The surface that this nanobody covered on its target, a bacterial protein designated beta-lactamase, lay toward the end of the chain, where helices bearing both charged and nonpolar side chains ran into a terminal loop.

Target sequence: MPLTEEDGYRLYNERKFKEAFDILFDKAAYENNAEAQYYIGKMYRDGDGVEQSEENAIKWWTKARRNGQRDAAFQMSELITSTKNMF

Starting nanobody: QVQLVESGGGLVQPGGSLRLSCAASGFTLDDKLMTWVRQAPGKGPEWIAVIIDDVPLSRTDSTKGRFTISRDNAKNTLYLQMTSLKPEDTALYYCAKVPVSGGYAYIEYRGPGTQVTVSS

Structure prediction before any mutation:
């Protein structure tokens, strides 16, 4: 039986991040699923099941926002606003 | 090859308005964090605002409400609309691609800049 995005969210909440990432990335990348894209953004921000990367978090949250996810813009804004300028 | 080229600077009187453009090539602005930075003589560089997609975020209070960052993805061009210009706004203005890593936003690429001079 194919795993669903709900399986991915459950595994995320259970902190089984590697398994959650594999499921949610498939939904985010190949099904263009906005909620999965939002979770992938959070997982990149925190390094949950994947090497931490603010750049990838912003990339996936941008996709989520364009696909109608309502929390991604706030998360991008919080992350970017919290950064320090490096000249 | 990545290139950023600013235009639209010049001499303007106090209270005036000016629109700067930054044409990007070698990459698309789409999901990139972009900024305008100004460098006045004898002062450190000052980040004015950043933009991701169509979401602008102010970085300095002195230009807030007077300067607006925006972009046109179809033209792959970044803009800075400046109003109520003051002599202290005199500076070299440049645009930059500024990824985020390790809690820092840093300049990966920048243009050569366009001079803005606000004077009677």
């Amino acid at each position: 039986m194919p795993l669903t995005e709900e399986d991915g969210y459950r595994l995320y909440n259970e902190r089984k991040f590697k398994e959650a990432f594999d499921i949610l990335f498939d939904k985010a990348a190949y099904e263009n699923n906005a909620e999965a894209q939002y979770y992938i953004g959070k997982m990149y921000r925190d390094g949950d099941g994947v090497e931490q990367s603010e750049e990838n978090a912003i990339k996936w949250w941008t996709k989520a926002r364009r696909n109608g996810q309502r929390d991604a813009a706030f998360q991008m804004s919080e992350l970017i606003t919290s950064t320090k300028n490096m000249f | 090859q990545v290139q950023l080229v600013e235009s639209g600077g010049g001499l303007v009187q106090p209270g005036g308005s000016l629109r700067l453009s930054c044409a990007a090539s070698g990459f698309t602005l789409d999901d990139k964090l972009m900024t305008w930075v100004r460098q006045a003589p004898g002062k450190g560089p000052e980040w004015i605002a950043v933009i991701i997609d169509d979401v602008p975020l102010s970085r300095t209070d002195s230009t807030k409400g007077r300067f607006t960052i925006s972009r046109d993805n179809a033209k792959n061009t970044l803009y800075l609309q400046m109003t109520s210009l003051k002599p202290e706004d005199t500076a070299l203005y440049y645009c930059a691609k500024v990824p985020v890593s390790g809690g820092y936003a840093y300049i990966e690429y920048r243009g050569p800049g366009t001079q803005v001079t606000v004077s009677s």

All structures and binding effects described here were computed, and none was measured. Residues are numbered sequentially along each chain, without an antibody numbering scheme. Each mutant was compared with the parent sequence, meaning the best design up to that point.

The first mutant changed aspartate 54 to asparagine in the binding loop CDR2 and tyrosine 106 to phenylalanine in CDR3. Asp54 had formed a salt bridge with target Arg65, and Tyr106 had rested against target Met86. Together the replacements left predicted affinity about unchanged, and neither was kept. Asn54 hydrogen-bonded to Arg65, Phe106 only grazed Met86, and three hydrogen bonds elsewhere disappeared. The neutral amide may have partly substituted for the charge.

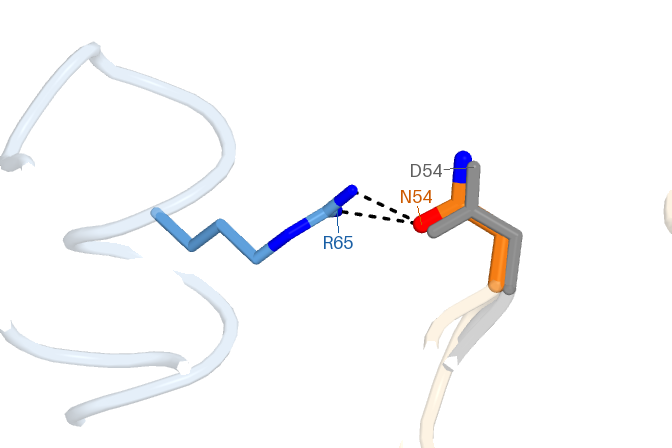
Aspartate 54 to asparagine beside target Arg65, with the old side chain gray, the new one orange and target residues blue. Each close-up shows one of several predicted models, with close polar atoms joined by dashes; only those that persist from model to model count as bonds in the text.

Alanine 105 to tyrosine altered a CDR3 residue whose backbone hydrogen-bonded to the backbones of target Lys84 and Met86. The result was a large predicted loss of affinity. The mutant could not be placed reliably on the target, so its contacts were unknown. Backbone pairing requires two chains to lie close together, and a bulky aromatic ring may have prevented that.

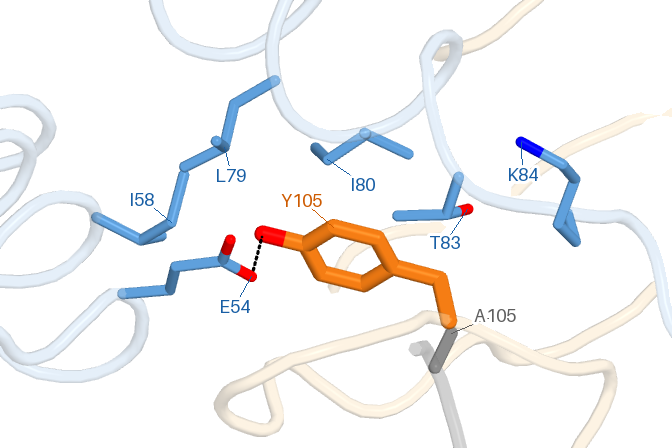
Alanine 105 to tyrosine, with target Glu54, Ile58, Leu79, Ile80, Thr83 and Lys84.

Nearby in CDR3 came glycine 103 to serine. The glycine backbone had hydrogen-bonded to target Glu54 and to the backbone of target Lys84. Modelled binding seemed far weaker than for the parent sequence, and no dependable bound arrangement emerged. Glycine can adopt backbone angles that are costly for other residues, and the loop may have needed that freedom.

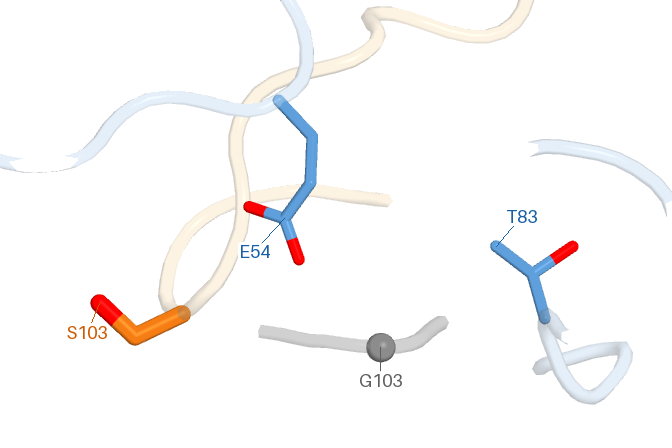
Glycine 103 to serine, laid onto the parent's pose near target Glu54 and Thr83.

Glycine 103 to histidine put a larger side chain at the same link to target Glu54 and Lys84. I'd call this a severe setback for predicted binding. Again the position on the target was uncertain. Since small serine and bulky histidine both fared badly, losing glycine itself was the likeliest cause.

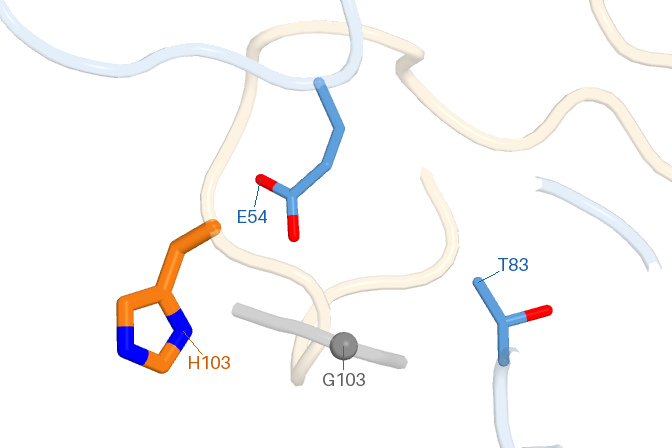
Glycine 103 to histidine, laid onto the parent's pose near target Glu54 and Thr83.

In CDR2, aspartate 53 to glycine replaced a side chain that lay against target Thr62 and Arg66 and formed salt bridges with target Arg65 and Arg66. The replacement lowered predicted affinity, so the starting design remained the parent. No trustworthy complex was obtained, but a carboxylate plausibly helped anchor the loop beside these positive charges.

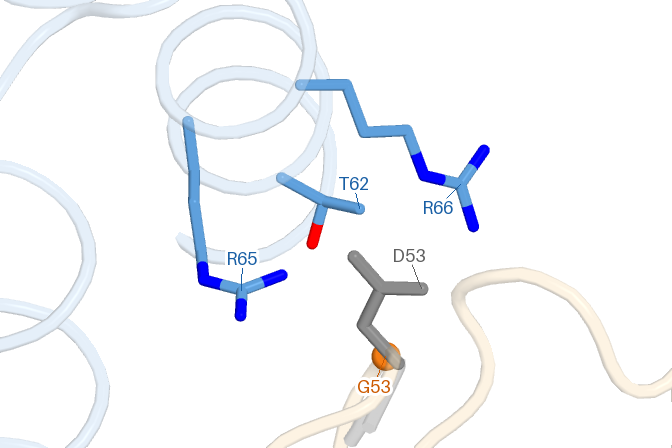
Aspartate 53 to glycine, laid onto the parent's pose by target Thr62, Arg65 and Arg66.

The next mutant combined valine 100 to isoleucine with alanine 105 to leucine, both in CDR3. Val100 had touched target Glu54, Ile58 and Thr83, with a backbone hydrogen bond to target Glu55, while Ala105 had paired with the target backbone at Lys84 and Met86. The combination gave a predicted gain in affinity and became the parent sequence. Ile100 now met target Glu54, Glu55 and Leu79, and Leu105 met target Ile80 and Thr83. Binder Leu33, Val50 and Leu57 gained contacts with target Ile58, Ile80 and Met76, respectively, while binder Asp31, Ile52 and Arg59 each lost an interaction. The larger aliphatic side chains probably fitted the nonpolar patch better, although neither replacement could be credited alone.

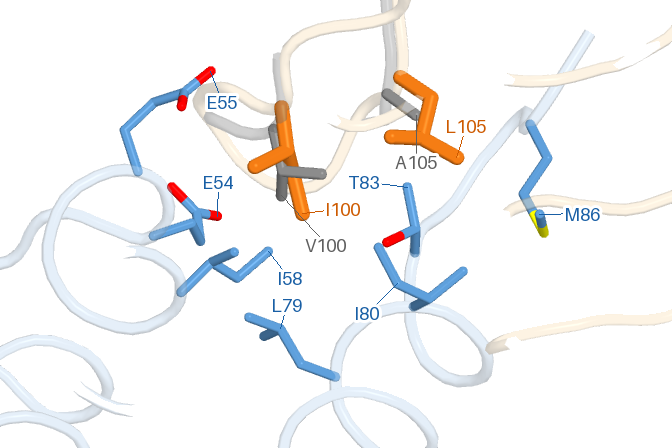
Valine 100 to isoleucine and alanine 105 to leucine, among target Glu54, Glu55, Ile58, Leu79, Ile80, Thr83 and Met86.

Serine 58 to tryptophan enlarged a CDR2 residue that had only brushed target Ile80. Computed binding seemed weaker than for the parent, and serine stayed. The ring reached target Thr81, Met86 and Phe87, and some contacts formed elsewhere, but binder Leu33, Trp47 and Val50 lost their packing against target Ile58, Phe87 and Ile80, respectively. Accommodating the ring may have cost more than its new contacts returned.

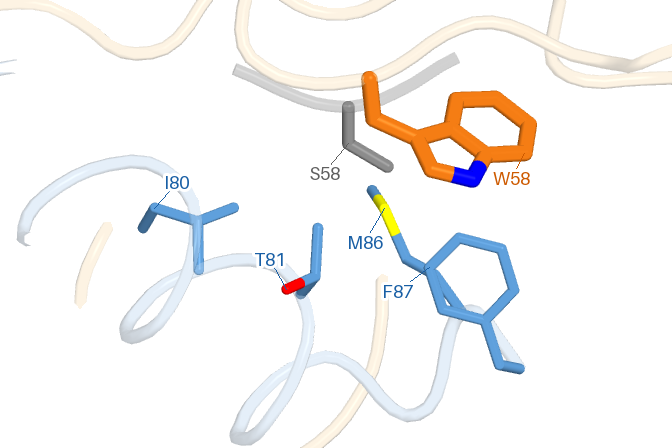
Serine 58 to tryptophan, with target Ile80, Thr81, Met86 and Phe87.

Isoleucine 107 to leucine moved a side-chain branch in CDR3. Ile107 had touched target Phe87 in the starting design but had no consistent partner in this parent. I'd judge the replacement very damaging to predicted binding. The mutant had no well-defined bound position, and the contacts did not explain why. Isoleucine may have supported the shape of the loop.

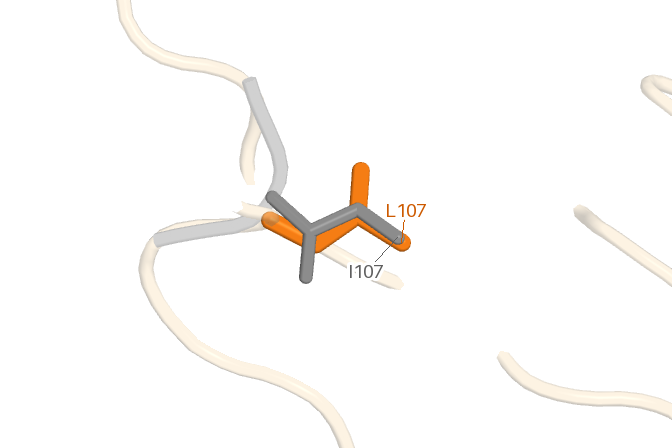
Isoleucine 107 to leucine, laid onto the parent's pose, with no target residue near enough to draw.

Proline 56 to valine changed a CDR2 residue that also lacked a steady contact with the target. This raised predicted affinity and was carried forward. Val56 made no steady contact either, so the effect was presumably indirect. Proline restricts the backbone, and replacing it may have let neighbouring residues settle more comfortably.

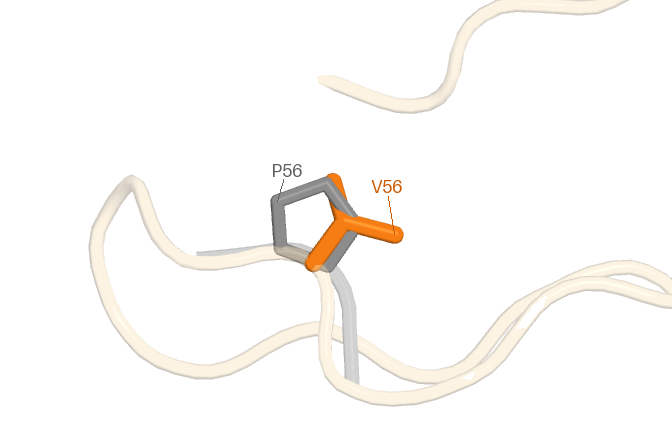
Proline 56 to valine, with no target residue near enough to draw.

Aspartate 53 to phenylalanine exchanged an acid, which in this parent formed a salt bridge with target Arg66, for an aromatic ring. A large predicted loss of affinity followed, with no reliable placement of the binder. Both glycine and phenylalanine had now fallen short here, suggesting that the negative charge mattered.

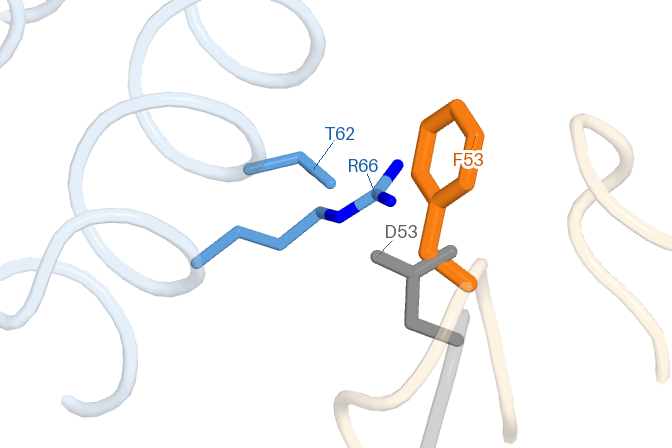
Aspartate 53 to phenylalanine, beside target Thr62 and Arg66.

Leucine 57 to valine shortened a CDR2 residue that lay across target Met76, Ser77 and Ile80 and hydrogen-bonded to Ser77 through its backbone. Predicted binding strength fell far below that of the parent. Val57 still touched Ser77 and Ile80 but lost Met76 and the hydrogen bond. Surrounding contacts were reshuffled, with binder Val50 leaving target Ile80 and binder Ile52 moving from target Met76 to Ile58. Leucine's extra reach probably held this nonpolar cluster together.

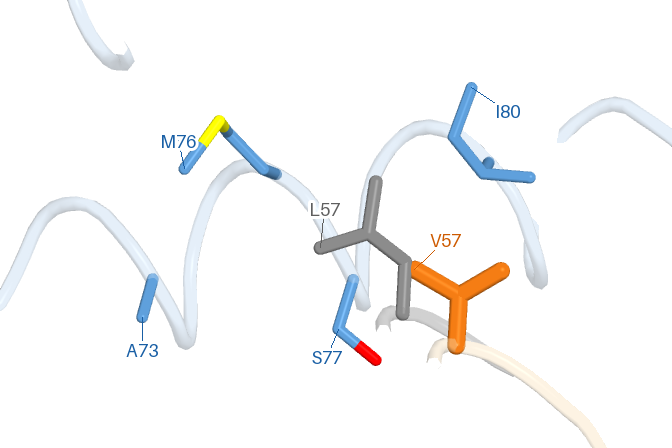
Leucine 57 to valine, with target Ala73, Met76, Ser77 and Ile80.

Isoleucine 100 to leucine reshaped the CDR3 side chain that sat against target Glu54, Leu79 and Thr83. I'd count it a heavy loss for modelled binding. The nanobody shifted, leaving Leu100 in only glancing contact with target Glu55. Some new contacts formed, but binder Leu33 parted from target Ile58 and Ile80. Valine and isoleucine, which both packed here, branch at the beta carbon, and leucine's more distant branch may have fitted poorly.

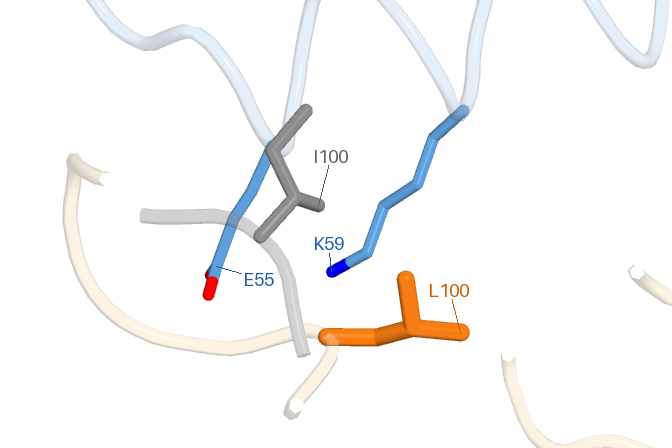
Isoleucine 100 to leucine, with the parent laid onto the mutant's pose near target Glu55 and Lys59.

Proline 99 to valine altered the adjacent CDR3 residue, which had no persistent target contact in this parent. The replacement increased predicted affinity and joined the parent sequence. Val99 had no persistent contact either, leaving the gain unexplained by direct interactions. A less constrained backbone might have positioned binder Ile100 better.

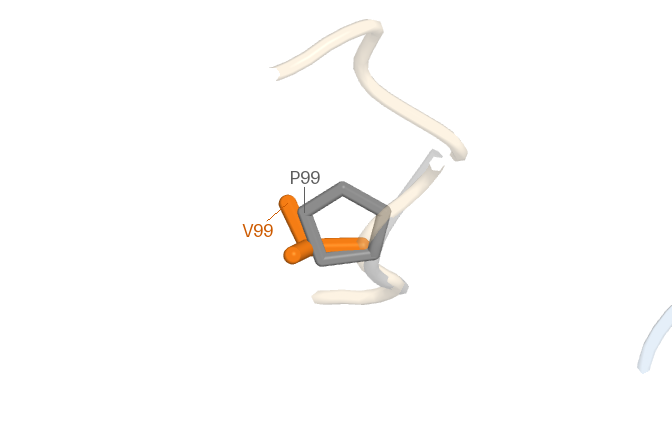
Proline 99 to valine, with no target residue close enough to show.

Serine 101 to alanine removed a hydroxyl from a CDR3 residue that scarcely reached target Glu54. The prediction was roughly equal affinity, and serine was retained. Alanine made the same marginal contact, suggesting that the hydroxyl contributed little.

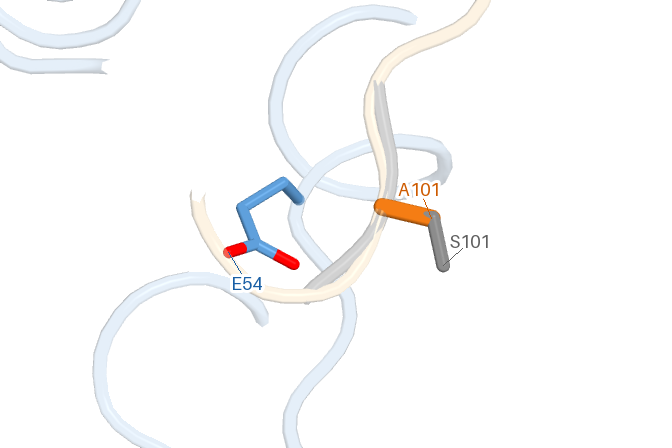
Serine 101 to alanine, near target Glu54.

Leucine 105 to valine trimmed a residue that touched target Ile80 and Asn85 and paired with the target backbone at Lys84 and Met86. Computed binding seemed level with the parent, which kept its leucine. Val105 lay against target Thr83 and Met86, with a backbone hydrogen bond to Asn85. Binder Trp47, Val50 and Ser58 gained interactions with the target's tail, while binder Ile107 lost target Phe87. The tail apparently could adjust to either aliphatic residue.

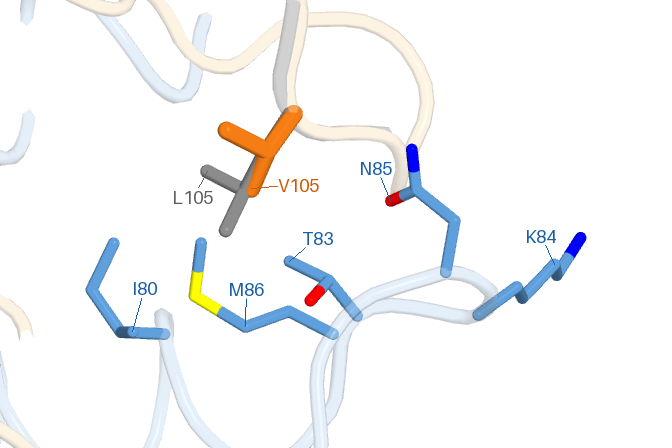
Leucine 105 to valine, with target Ile80, Thr83, Lys84, Asn85 and Met86.

Serine 101 to tyrosine placed a large ring where serine had skimmed target Glu54. I'd call it neutral for predicted binding, and it was not adopted. Tyr101 hardly touched Glu54 either. Tolerance of both alanine and tyrosine suggested that this side chain pointed mostly toward solvent.

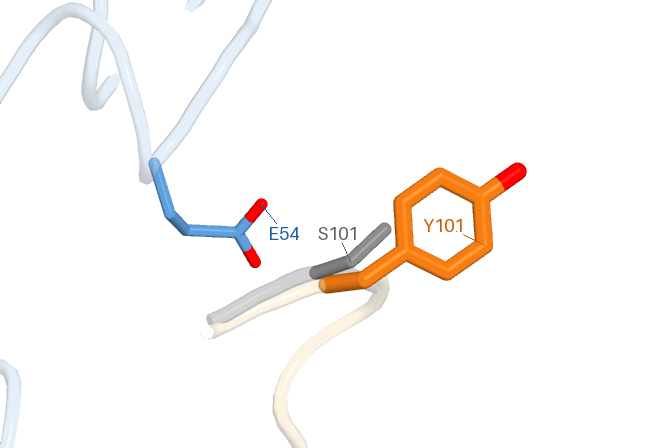
Serine 101 to tyrosine, near target Glu54.

Serine 58 to tryptophan was then made in the parent carrying Val56 and Val99, where Ser58 lightly touched target Ile80 and Thr81. Here it raised predicted affinity and was kept. Trp58 settled against target Thr81 and Met86, and the backbone of binder Leu105 gained a hydrogen bond to target Asn85, while binder Trp47 and Ile107 lost target Phe87. This time binder Leu33 and Val50 held on to target Ile58 and Ile80. One or both proline replacements may have allowed the ring to fit without disturbing that packing, a reminder that a replacement's effect can depend on the surrounding sequence.

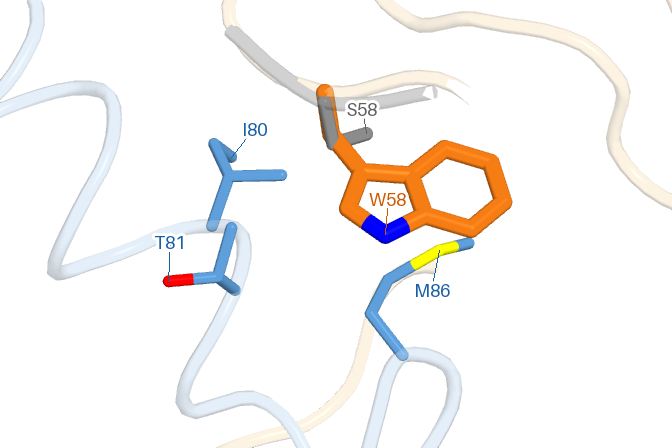
Serine 58 to tryptophan, with target Ile80, Thr81 and Met86.

This mutant was the best design overall and was predicted to bind far better than the start, with a confidently modelled interface. It carried proline 56 to valine, serine 58 to tryptophan, proline 99 to valine, valine 100 to isoleucine and alanine 105 to leucine.

Final sequence: QVQLVESGGGLVQPGGSLRLSCAASGFTLDDKLMTWVRQAPGKGPEWIAVIIDDVVLWRTDSTKGRFTISRDNAKNTLYLQMTSLKPEDTALYYCAKVVISGGYLYIEYRGPGTQVTVSS

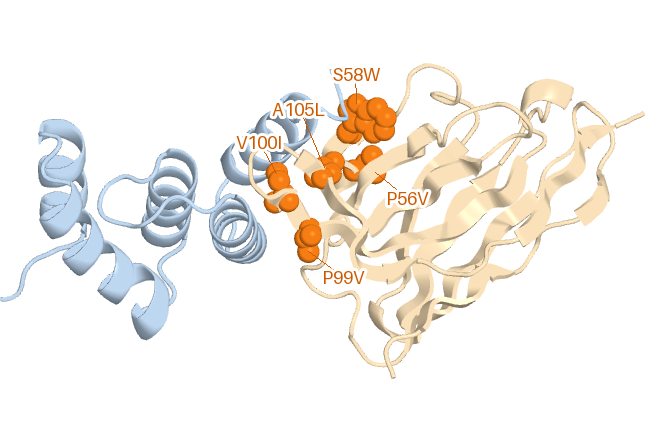
The whole final complex, with the target pale blue, the binder pale orange and side chains that differ from the start as orange spheres.

Taken together, the predictions favored a binder that covered the target's nonpolar Ile58, Met76, Leu79 and Ile80 with well-fitted aliphatic side chains. On the binder, that meant leucine's reach at 57, a beta-branched residue such as isoleucine at 100, and leucine or valine at 105, supported by Leu33, Val50 and Ile52. Around that core, they favored aspartate at 53 facing target Arg66 and glycine at 103 for backbone bonds to target Glu54 and Lys84. Valine was preferred to proline at 56 and 99, and tryptophan at 58, against target Thr81 and Met86, helped only in the sequence that carried both valines. Position 101 was permissive. The changes to avoid, by these predictions, were removing the acid at 53, shortening 57, adding a side chain at 103, placing tyrosine at 105, and treating leucine as interchangeable with isoleucine at 100 or 107.